# Nanobody mutants against an Erysipelotrichia isoprenyl transferase

The target was isoprenyl transferase from Erysipelotrichia.

Target sequence, possibly a single domain: MVKHVAMIMDGNGRWAKAKGFERTKGHKAGAETIRTIALEANRLGIEALTLYAFSTENWKRPPKEVEYLCKLPKMFFNKYIKELKENNIKVMHIGELERFPSDTVKVILEAERQTIDNTGLKLVIAINYGSRREITLAAQQYAKDVLAGKQSLEIDEATFGSYMMTNGLPEIDLLVRTSGEKRLSNFLLWQLAYAEFVFVDYAWPELDETRFREIIEEFNHRERRFGGV

Starting nanobody, numbered sequentially along the chain: QVQLVETGGGLVQPGGSLRLSCTASGFDFSIYVMNWVRQAPGKGLEWLSGIYYFGDKTYYVDSVKGRFTISRDNAKNTLYLQMNSLQPDDTAVYFCARGRSGNRFSLPNLTYWGQGTQVTVSS

Co-folded model of the target and the binder:
Amino acid sequence: MVKHVAMIMDGNGRWAKAKGFERTKGHKAGAETIRTIALEANRLGIEALTLYAFSTENWKRPPKEVEYLCKLPKMFFNKYIKELKENNIKVMHIGELERFPSDTVKVILEAERQTIDNTGLKLVIAINYGSRREITLAAQQYAKDVLAGKQSLEIDEATFGSYMMTNGLPEIDLLVRTSGEKRLSNFLLWQLAYAEFVFVDYAWPELDETRFREIIEEFNHRERRFGGV
Amino acid sequence: QVQLVETGGGLVQPGGSLRLSCTASGFDFSIYVMNWVRQAPGKGLEWLSGIYYFGDKTYYVDSVKGRFTISRDNAKNTLYLQMNSLQPDDTAVYFCARGRSGNRFSLPNLTYWGQGTQVTVSS
């Protein structure tokens, strides 16, 4: 059984453009897909779903786009938090929230508060997240811990891994990226060392429960082939 | 710059009470979980208690449940630990600590520490 799926949600803008829609309609469709996939992952008994919502590189986009992207988590949780909570989904984030508007941050933290004791799917939103930044912060904290006498100079991969923002989540089994690109874009470089990768050509808004199950079955086929000998 | 300053330690008799304070500056206090940790003489660090962003969810190690109460005042950027029924085994340096972003309470995730305040429980 797959335990942890990571997803790069690409193609909202391309999808909207192809349909003659405004960009905001693409993001609304993408938010509906997040809801759909979170509920399906939860129904399938997946333990964690980590979604790449806002990368550290997104700050370089045009200022009006950045302003809009920073509001998307607020719009998503305002619309869906009740349903997520009622379905026993636990909301979490990784990344650094300080640069986001305070009203968006408060909505994210409220979603986490309302679901802190839930025991179903951990829905992990990567916000202002970049893997190189994460590893840099981990190295800095390791060094501080050694200087403070709280950590050994010689450590193993498991110990260093505990400095990652995903510490406490199951290991990632599967990475999925929509919309045709076949690259990681600074997403979870440490955590993906042993994961299977699935790249699909359709855009994020075109992903539904059926396509999600097909991706999970592709993973299971690979697992049987390599794990079963 | 991130700064955490603990106050309120001192000498107290067994059975007594103390209230520790931790004043935070240099970051948005209201978006971080906060923690109390102690270090008894000759011993390692012991995580004691954590409190969620809004102050409504609190967590304790079993040895202090019912005796210690963590709280926070986000308007004053201050974290508190009310310690009642103190015993000699509670003698330690008490630290307040902040983690990175996120809602995890564990020693490896605590990135900024105060200098600590000494609590001594003896007759």

All structures and binding effects were computed, not measured.

## 1. p.Tyr32Phe

The CDR1 edit p.Tyr32Phe was predicted to leave binding essentially unchanged and was not kept. Binder Tyr32 had hydrogen-bonded to target Glu98 and rested against it, whereas phenylalanine, lacking the hydroxyl, only grazed it. A new hydrogen bond from binder Arg104 to the backbone of target Asn167 may have offset the loss.

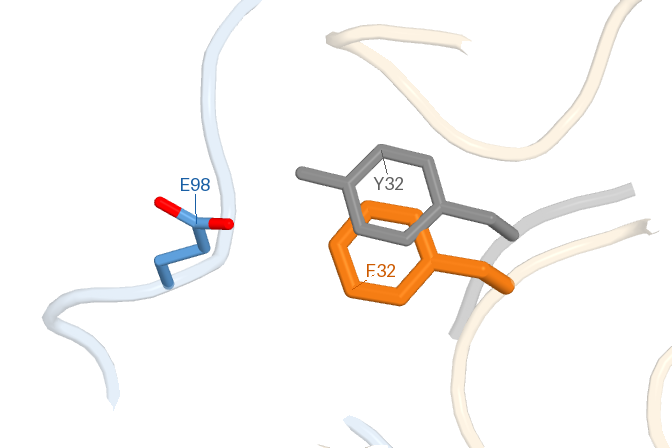
The p.Tyr32Phe edit beside target Glu98, with the old side chain gray, the new one orange and the target blue. In every panel, a dashed line is a polar contact in that particular model; the discussion ignores those that don't recur across predictions.

## 2. p.Phe54Tyr, p.Asp56Tyr, p.Pro108Leu

Together, p.Phe54Tyr and p.Asp56Tyr in CDR2 and p.Pro108Leu in CDR3 were predicted to impair binding severely, so the starting design remained the running best. Binder Phe54 had lain against target helix residues Leu109 and Arg113, and binder Asp56 had formed a salt bridge with that arginine. Binder Pro108 had only brushed target Ser162. The mutant could not be placed reliably, leaving its contacts unknown. Losing the salt bridge was one plausible cause.

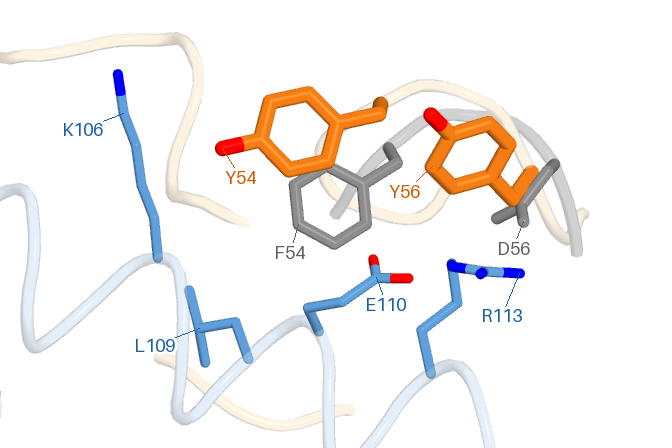
The p.Phe54Tyr and p.Asp56Tyr edits near target Leu109, Glu110 and Arg113.

## 3. p.Lys57Leu, p.Arg100Leu, p.Arg104Leu

This mutant combined p.Lys57Leu in CDR2 with p.Arg100Leu and p.Arg104Leu in CDR3. It was predicted to impair binding greatly and was dropped. Binder Lys57 had paired with target Asp117, while the arginines had hydrogen-bonded to the target backbone at Leu137, Tyr163 and Met165. Leucine side chains can do neither, but no dependable bound structure emerged and the three effects could not be separated.

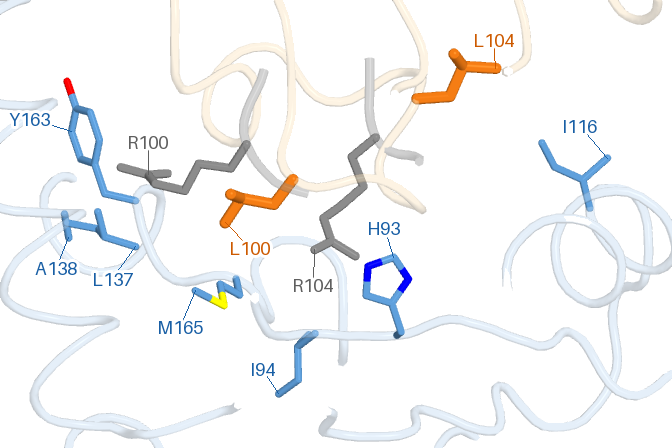
The p.Arg100Leu and p.Arg104Leu edits near target Leu137, Tyr163 and Met165.

## 4. p.Thr111Asp

In CDR3, p.Thr111Asp was predicted to improve binding greatly, and the mutant became the running best. Binder Thr111 had leaned on target Gln141, whereas Asp111 hydrogen-bonded through its backbone to target Gln141 and Lys144. Binder Pro108 also settled against target Ser162. The aspartate may have positioned the loop better, with its negative charge suiting the nearby lysine.

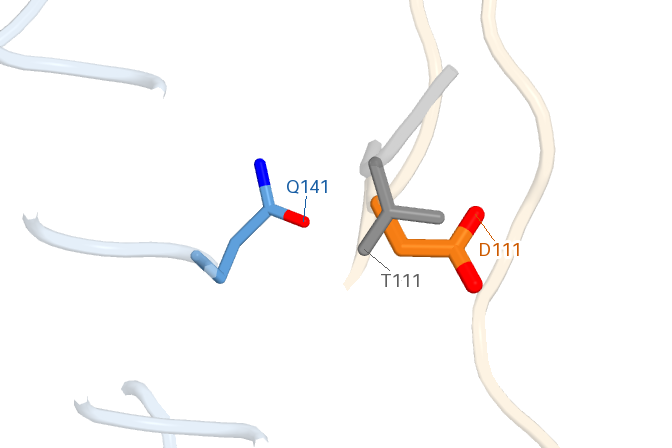
The p.Thr111Asp edit beside target Gln141.

## 5. p.Ser30Gly, p.Tyr52Met, p.Asn103Ala

The edits p.Ser30Gly, p.Tyr52Met and p.Asn103Ala, one in each CDR, were jointly predicted to improve binding, and all were carried forward. Binder Gly30, like the serine, scarcely reached target Leu109. Binder Met52 kept the tyrosine's packing against target Arg113 and Ile116 but gave up its hydrogen bond and packing with target Glu112. Binder Ala103 touched target Ile116 more lightly than the asparagine had.

The gains lay elsewhere. The backbone of binder Asp28 bonded to target Glu98, binder Tyr53 packed against target Glu112, and binder Tyr59 hydrogen-bonded to target Asp117. Smaller side chains perhaps let the loops seat better, though no single edit could be credited.

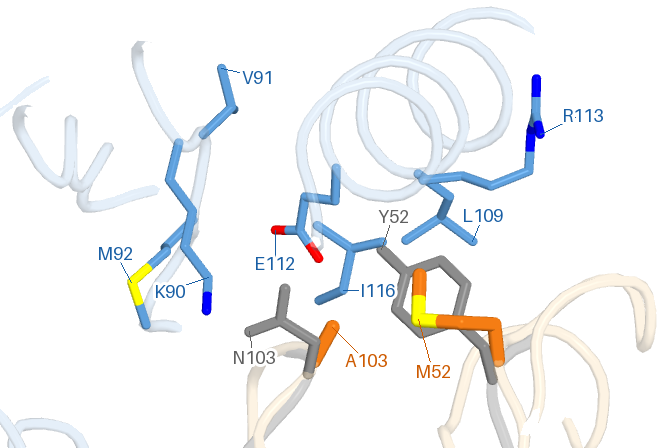
The p.Tyr52Met and p.Asn103Ala edits near target Glu112, Arg113 and Ile116.

## 6. p.Arg104Pro

The CDR3 edit p.Arg104Pro was predicted to impair binding and was set aside. Binder Arg104 had lain against target Met92 and bonded to the backbone of target Met165, while proline made no lasting contact. Binder Tyr53 and Ser101 also lost their packing against target Glu112 and Met165, respectively. Proline's rigid backbone may have disturbed the surrounding loop.

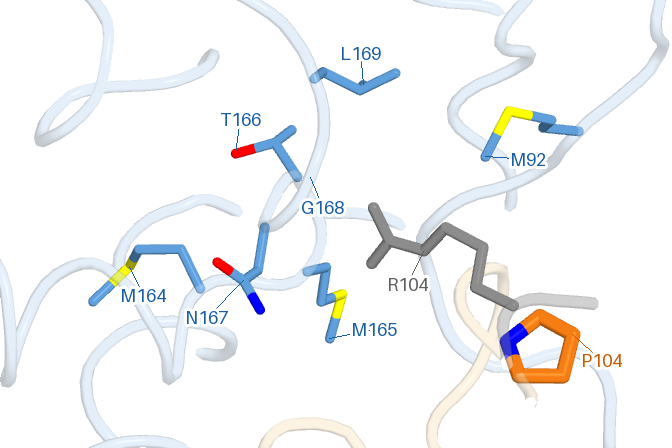
The p.Arg104Pro edit near target Met92, Met165 and Asn167.

## 7. p.Asn109Pro

Further along CDR3, p.Asn109Pro was predicted to impair binding, so the running best stood. Binder Asn109 had made no persistent contact, and proline merely skimmed target Ser162. However, hydrogen bonds from binder Asp28 to target Glu98 and from binder Arg100 to target Tyr163 disappeared, as did binder Tyr53's packing on target Glu112. This suggested an indirect effect through loop shape.

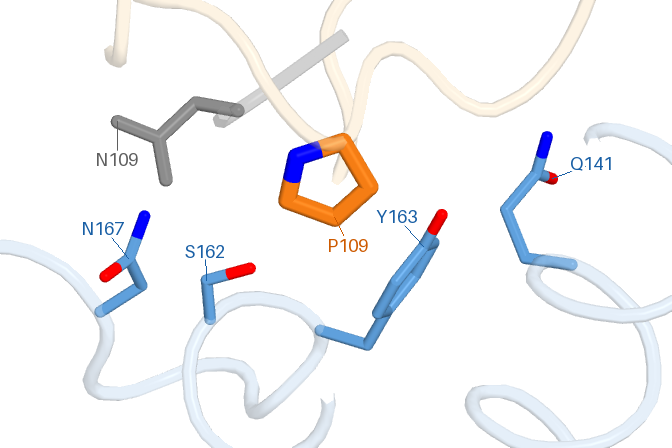
The p.Asn109Pro edit near target Gln141, Ser162 and Tyr163.

## 8. p.Phe27Tyr

With p.Phe27Tyr in CDR1, predicted binding stayed about the same, and the edit was not retained. Both rings made only glancing contact with target Glu98, so the hydroxyl apparently added little. Binder Ser101 lost its packing against target Met165 without evident cost.

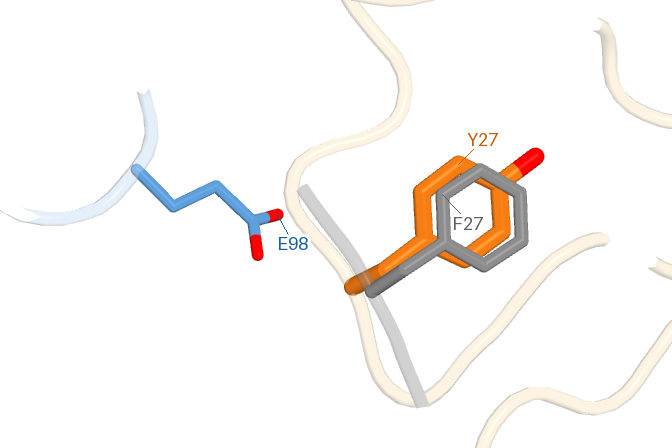
The p.Phe27Tyr edit beside target Glu98.

## 9. p.Arg104Gln, p.Asn109Gly

The CDR3 pair p.Arg104Gln and p.Asn109Gly was predicted to make little difference to binding, and neither was kept. Binder Gln104 traded the arginine's packing and hydrogen bond for faint contact with target Met165 and Asn167. Binder position 109 still had no stable partner. Contacts from binder Met52, Tyr59 and Ser101 were also lost, so the contacts did not explain the neutral result.

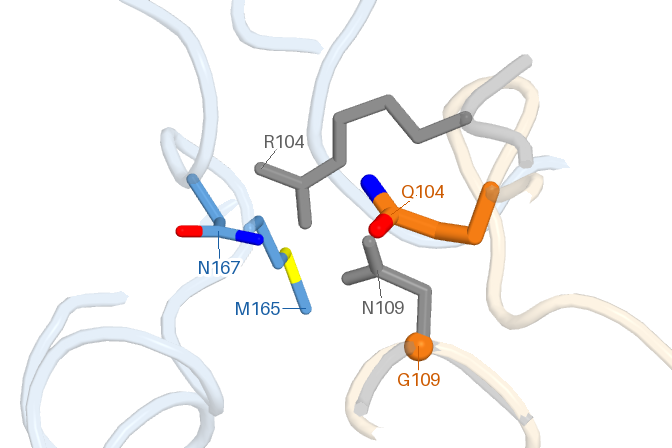
The p.Arg104Gln and p.Asn109Gly edits near target Met165 and Asn167, with the old binder overlaid on the new pose.

## 10. p.Phe54Arg, p.Asp56Ile

Combining p.Phe54Arg and p.Asp56Ile in CDR2 was predicted to impair binding sharply, and the mutant was discarded. Binder Phe54 had covered target Leu109, Glu110 and Arg113, whereas arginine offered only a salt bridge to that glutamate. Binder Ile56 lost the aspartate's packing and salt bridge with target Arg113. The new ion pair apparently could not replace both the aromatic packing and the old pairing.

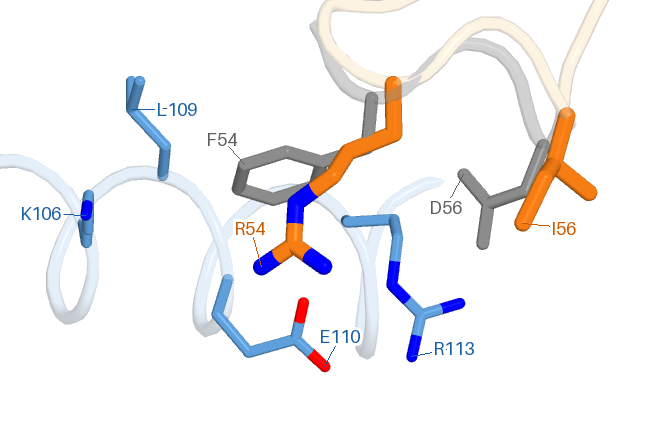
The p.Phe54Arg and p.Asp56Ile edits near target Leu109, Glu110 and Arg113.

## 11. p.Met52Asp, p.Arg100Gln, p.Arg104His

A mutant carrying p.Met52Asp in CDR2 with p.Arg100Gln and p.Arg104His in CDR3 was predicted to impair binding and went no further. Binder Asp52 hardly reached target Ile116, a hydrophobic residue that methionine had packed against. Binder Gln100 lost the arginine's hydrogen bonds to the target backbone at Ser162 and Tyr163, although binder His104 preserved the bond to target Met165. New contacts from binder Ser106, Pro108 and Asn109 seemingly did not compensate.

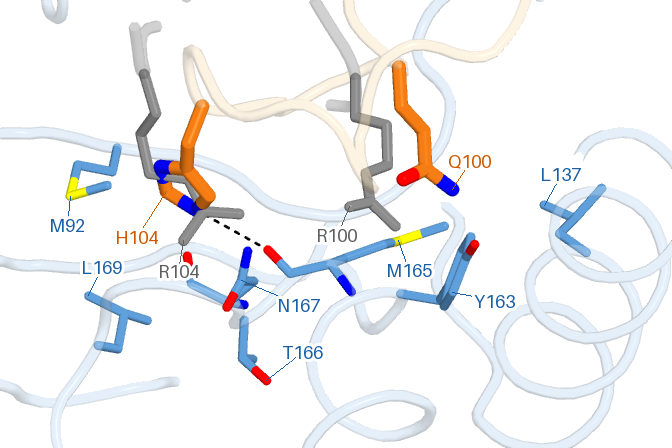
The p.Arg104His and p.Arg100Gln edits near target Leu137, Tyr163 and Met165.

## 12. p.Ser101Val, p.Pro108Thr

The CDR3 edits p.Ser101Val and p.Pro108Thr were predicted to impair binding heavily and were rejected. Binder residue 101 moved from target Met165 to target Leu97. Binder Pro108 had brushed target Ser162 and Asn167, whereas threonine engaged target Gln141 and Lys144. The nanobody shifted, with its Asp28 and Ile31 losing contacts to target Glu98 and its Met52 leaving target Arg113. That displacement probably outweighed the new contacts.

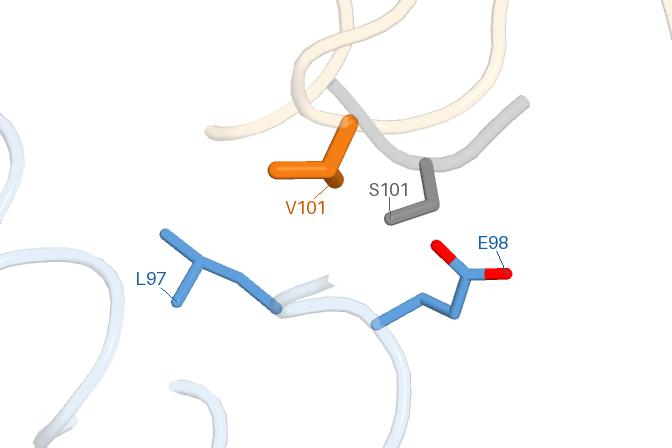
The p.Ser101Val edit near target Leu97 and Glu98, with the old binder overlaid on the new pose.

## 13. p.Lys57Tyr, p.Arg104Asn

Pairing p.Lys57Tyr in CDR2 with p.Arg104Asn in CDR3 was predicted to improve binding, giving a new running best. Binder Tyr57 still packed against target Ile116 but lacked the lysine's salt bridge to target Asp117. Binder Asn104 surrendered the arginine's contacts and only grazed target Asn167. Binder Met52, Tyr53 and Tyr59 lost contacts too.

In exchange, binder Pro108 packed against target Tyr163, and the backbone of binder Leu110 bonded to target Gln141. Better CDR3 seating, or an aromatic ring against the isoleucine, may have helped, but neither edit was tested alone.

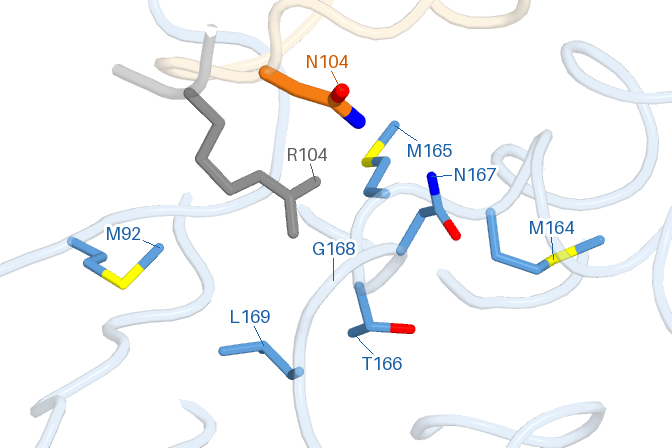
The p.Arg104Asn edit near target Met92, Met165 and Asn167.

## 14. p.Ser101Phe, p.Pro108Thr

After p.Ser101Phe and p.Pro108Thr in CDR3, predicted binding was roughly level with the running best, which was retained. Binder Phe101 rested on target Met165, as serine had. Binder Thr108 kept the proline's packing against target Ser162 and Tyr163 and added hydrogen bonds to that serine. Threonine was therefore tolerated here, suggesting that mutant 12 had suffered from its valine or its different background.

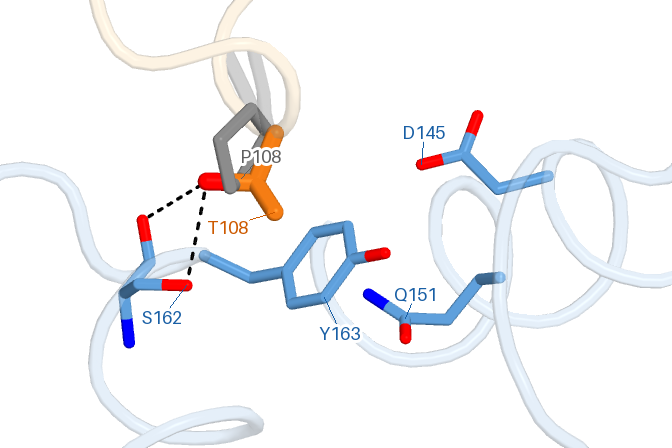
The p.Pro108Thr edit near target Ser162 and Tyr163.

## 15. p.Asp111Asn

On its own, the CDR3 edit p.Asp111Asn was predicted to impair binding greatly, and aspartate was kept. The residue's backbone hydrogen bond switched from target Lys144 to target Gln141, against which it also packed. Binder Tyr32 lost its bond to target Glu98, framework Leu45 left target Lys150, and binder Ser101 exchanged target Met165 for His93 and Gly95. Because the similarly shaped asparagine, like threonine, fared much worse than aspartate, negative charge near target Lys144 probably mattered.

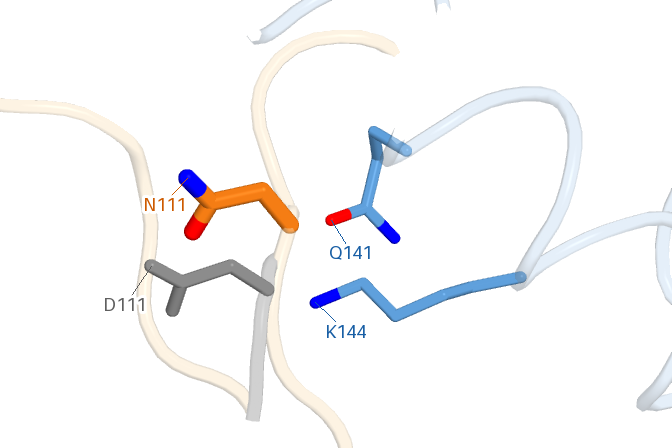
The p.Asp111Asn edit beside target Gln141 and Lys144.

## The overall best design

Mutant 13 ranked highest, with a confidently modelled interface and far better predicted binding than the start. It carried p.Ser30Gly, p.Tyr52Met, p.Lys57Tyr, p.Asn103Ala, p.Arg104Asn and p.Thr111Asp.

Final sequence: QVQLVETGGGLVQPGGSLRLSCTASGFDFGIYVMNWVRQAPGKGLEWLSGIMYFGDYTYYVDSVKGRFTISRDNAKNTLYLQMNSLQPDDTAVYFCARGRSGANFSLPNLDYWGQGTQVTVSS

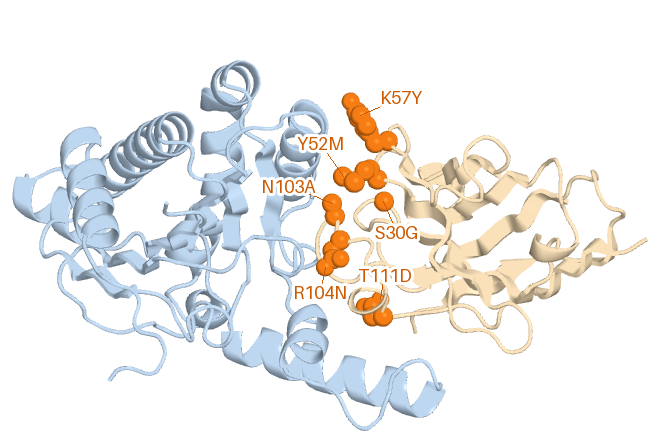
The whole final complex, with the target pale blue, the binder pale orange and side chains that differ from the start as orange spheres.

## What the predictions favored

The clearest preference was for aspartate at binder position 111, near target Gln141 and Lys144. Grouped edits also favored keeping the binder's aromatic Phe54 and acidic Asp56 against the target helix bearing Leu109 and Arg113, and its long hydrogen-bond donor Arg100 at the backbone of target Tyr163.

In the best model, the binder's uncharged Met52 and Tyr57 covered target Ile116, and its Tyr53 spanned target Leu109 and Glu112. Binder Asp28, Ile31 and Tyr32 surrounded target Glu98, while binder Pro108 rested on target Ser162 and Tyr163. Binder position 104 accepted neutral amides in combination with other edits.

The predictions argued against proline at binder positions 104 and 109, and against neutralizing Asp111. They also disfavored combinations that replaced binder Phe54 and Asp56, removed Arg100, or paired Val101 with Thr108.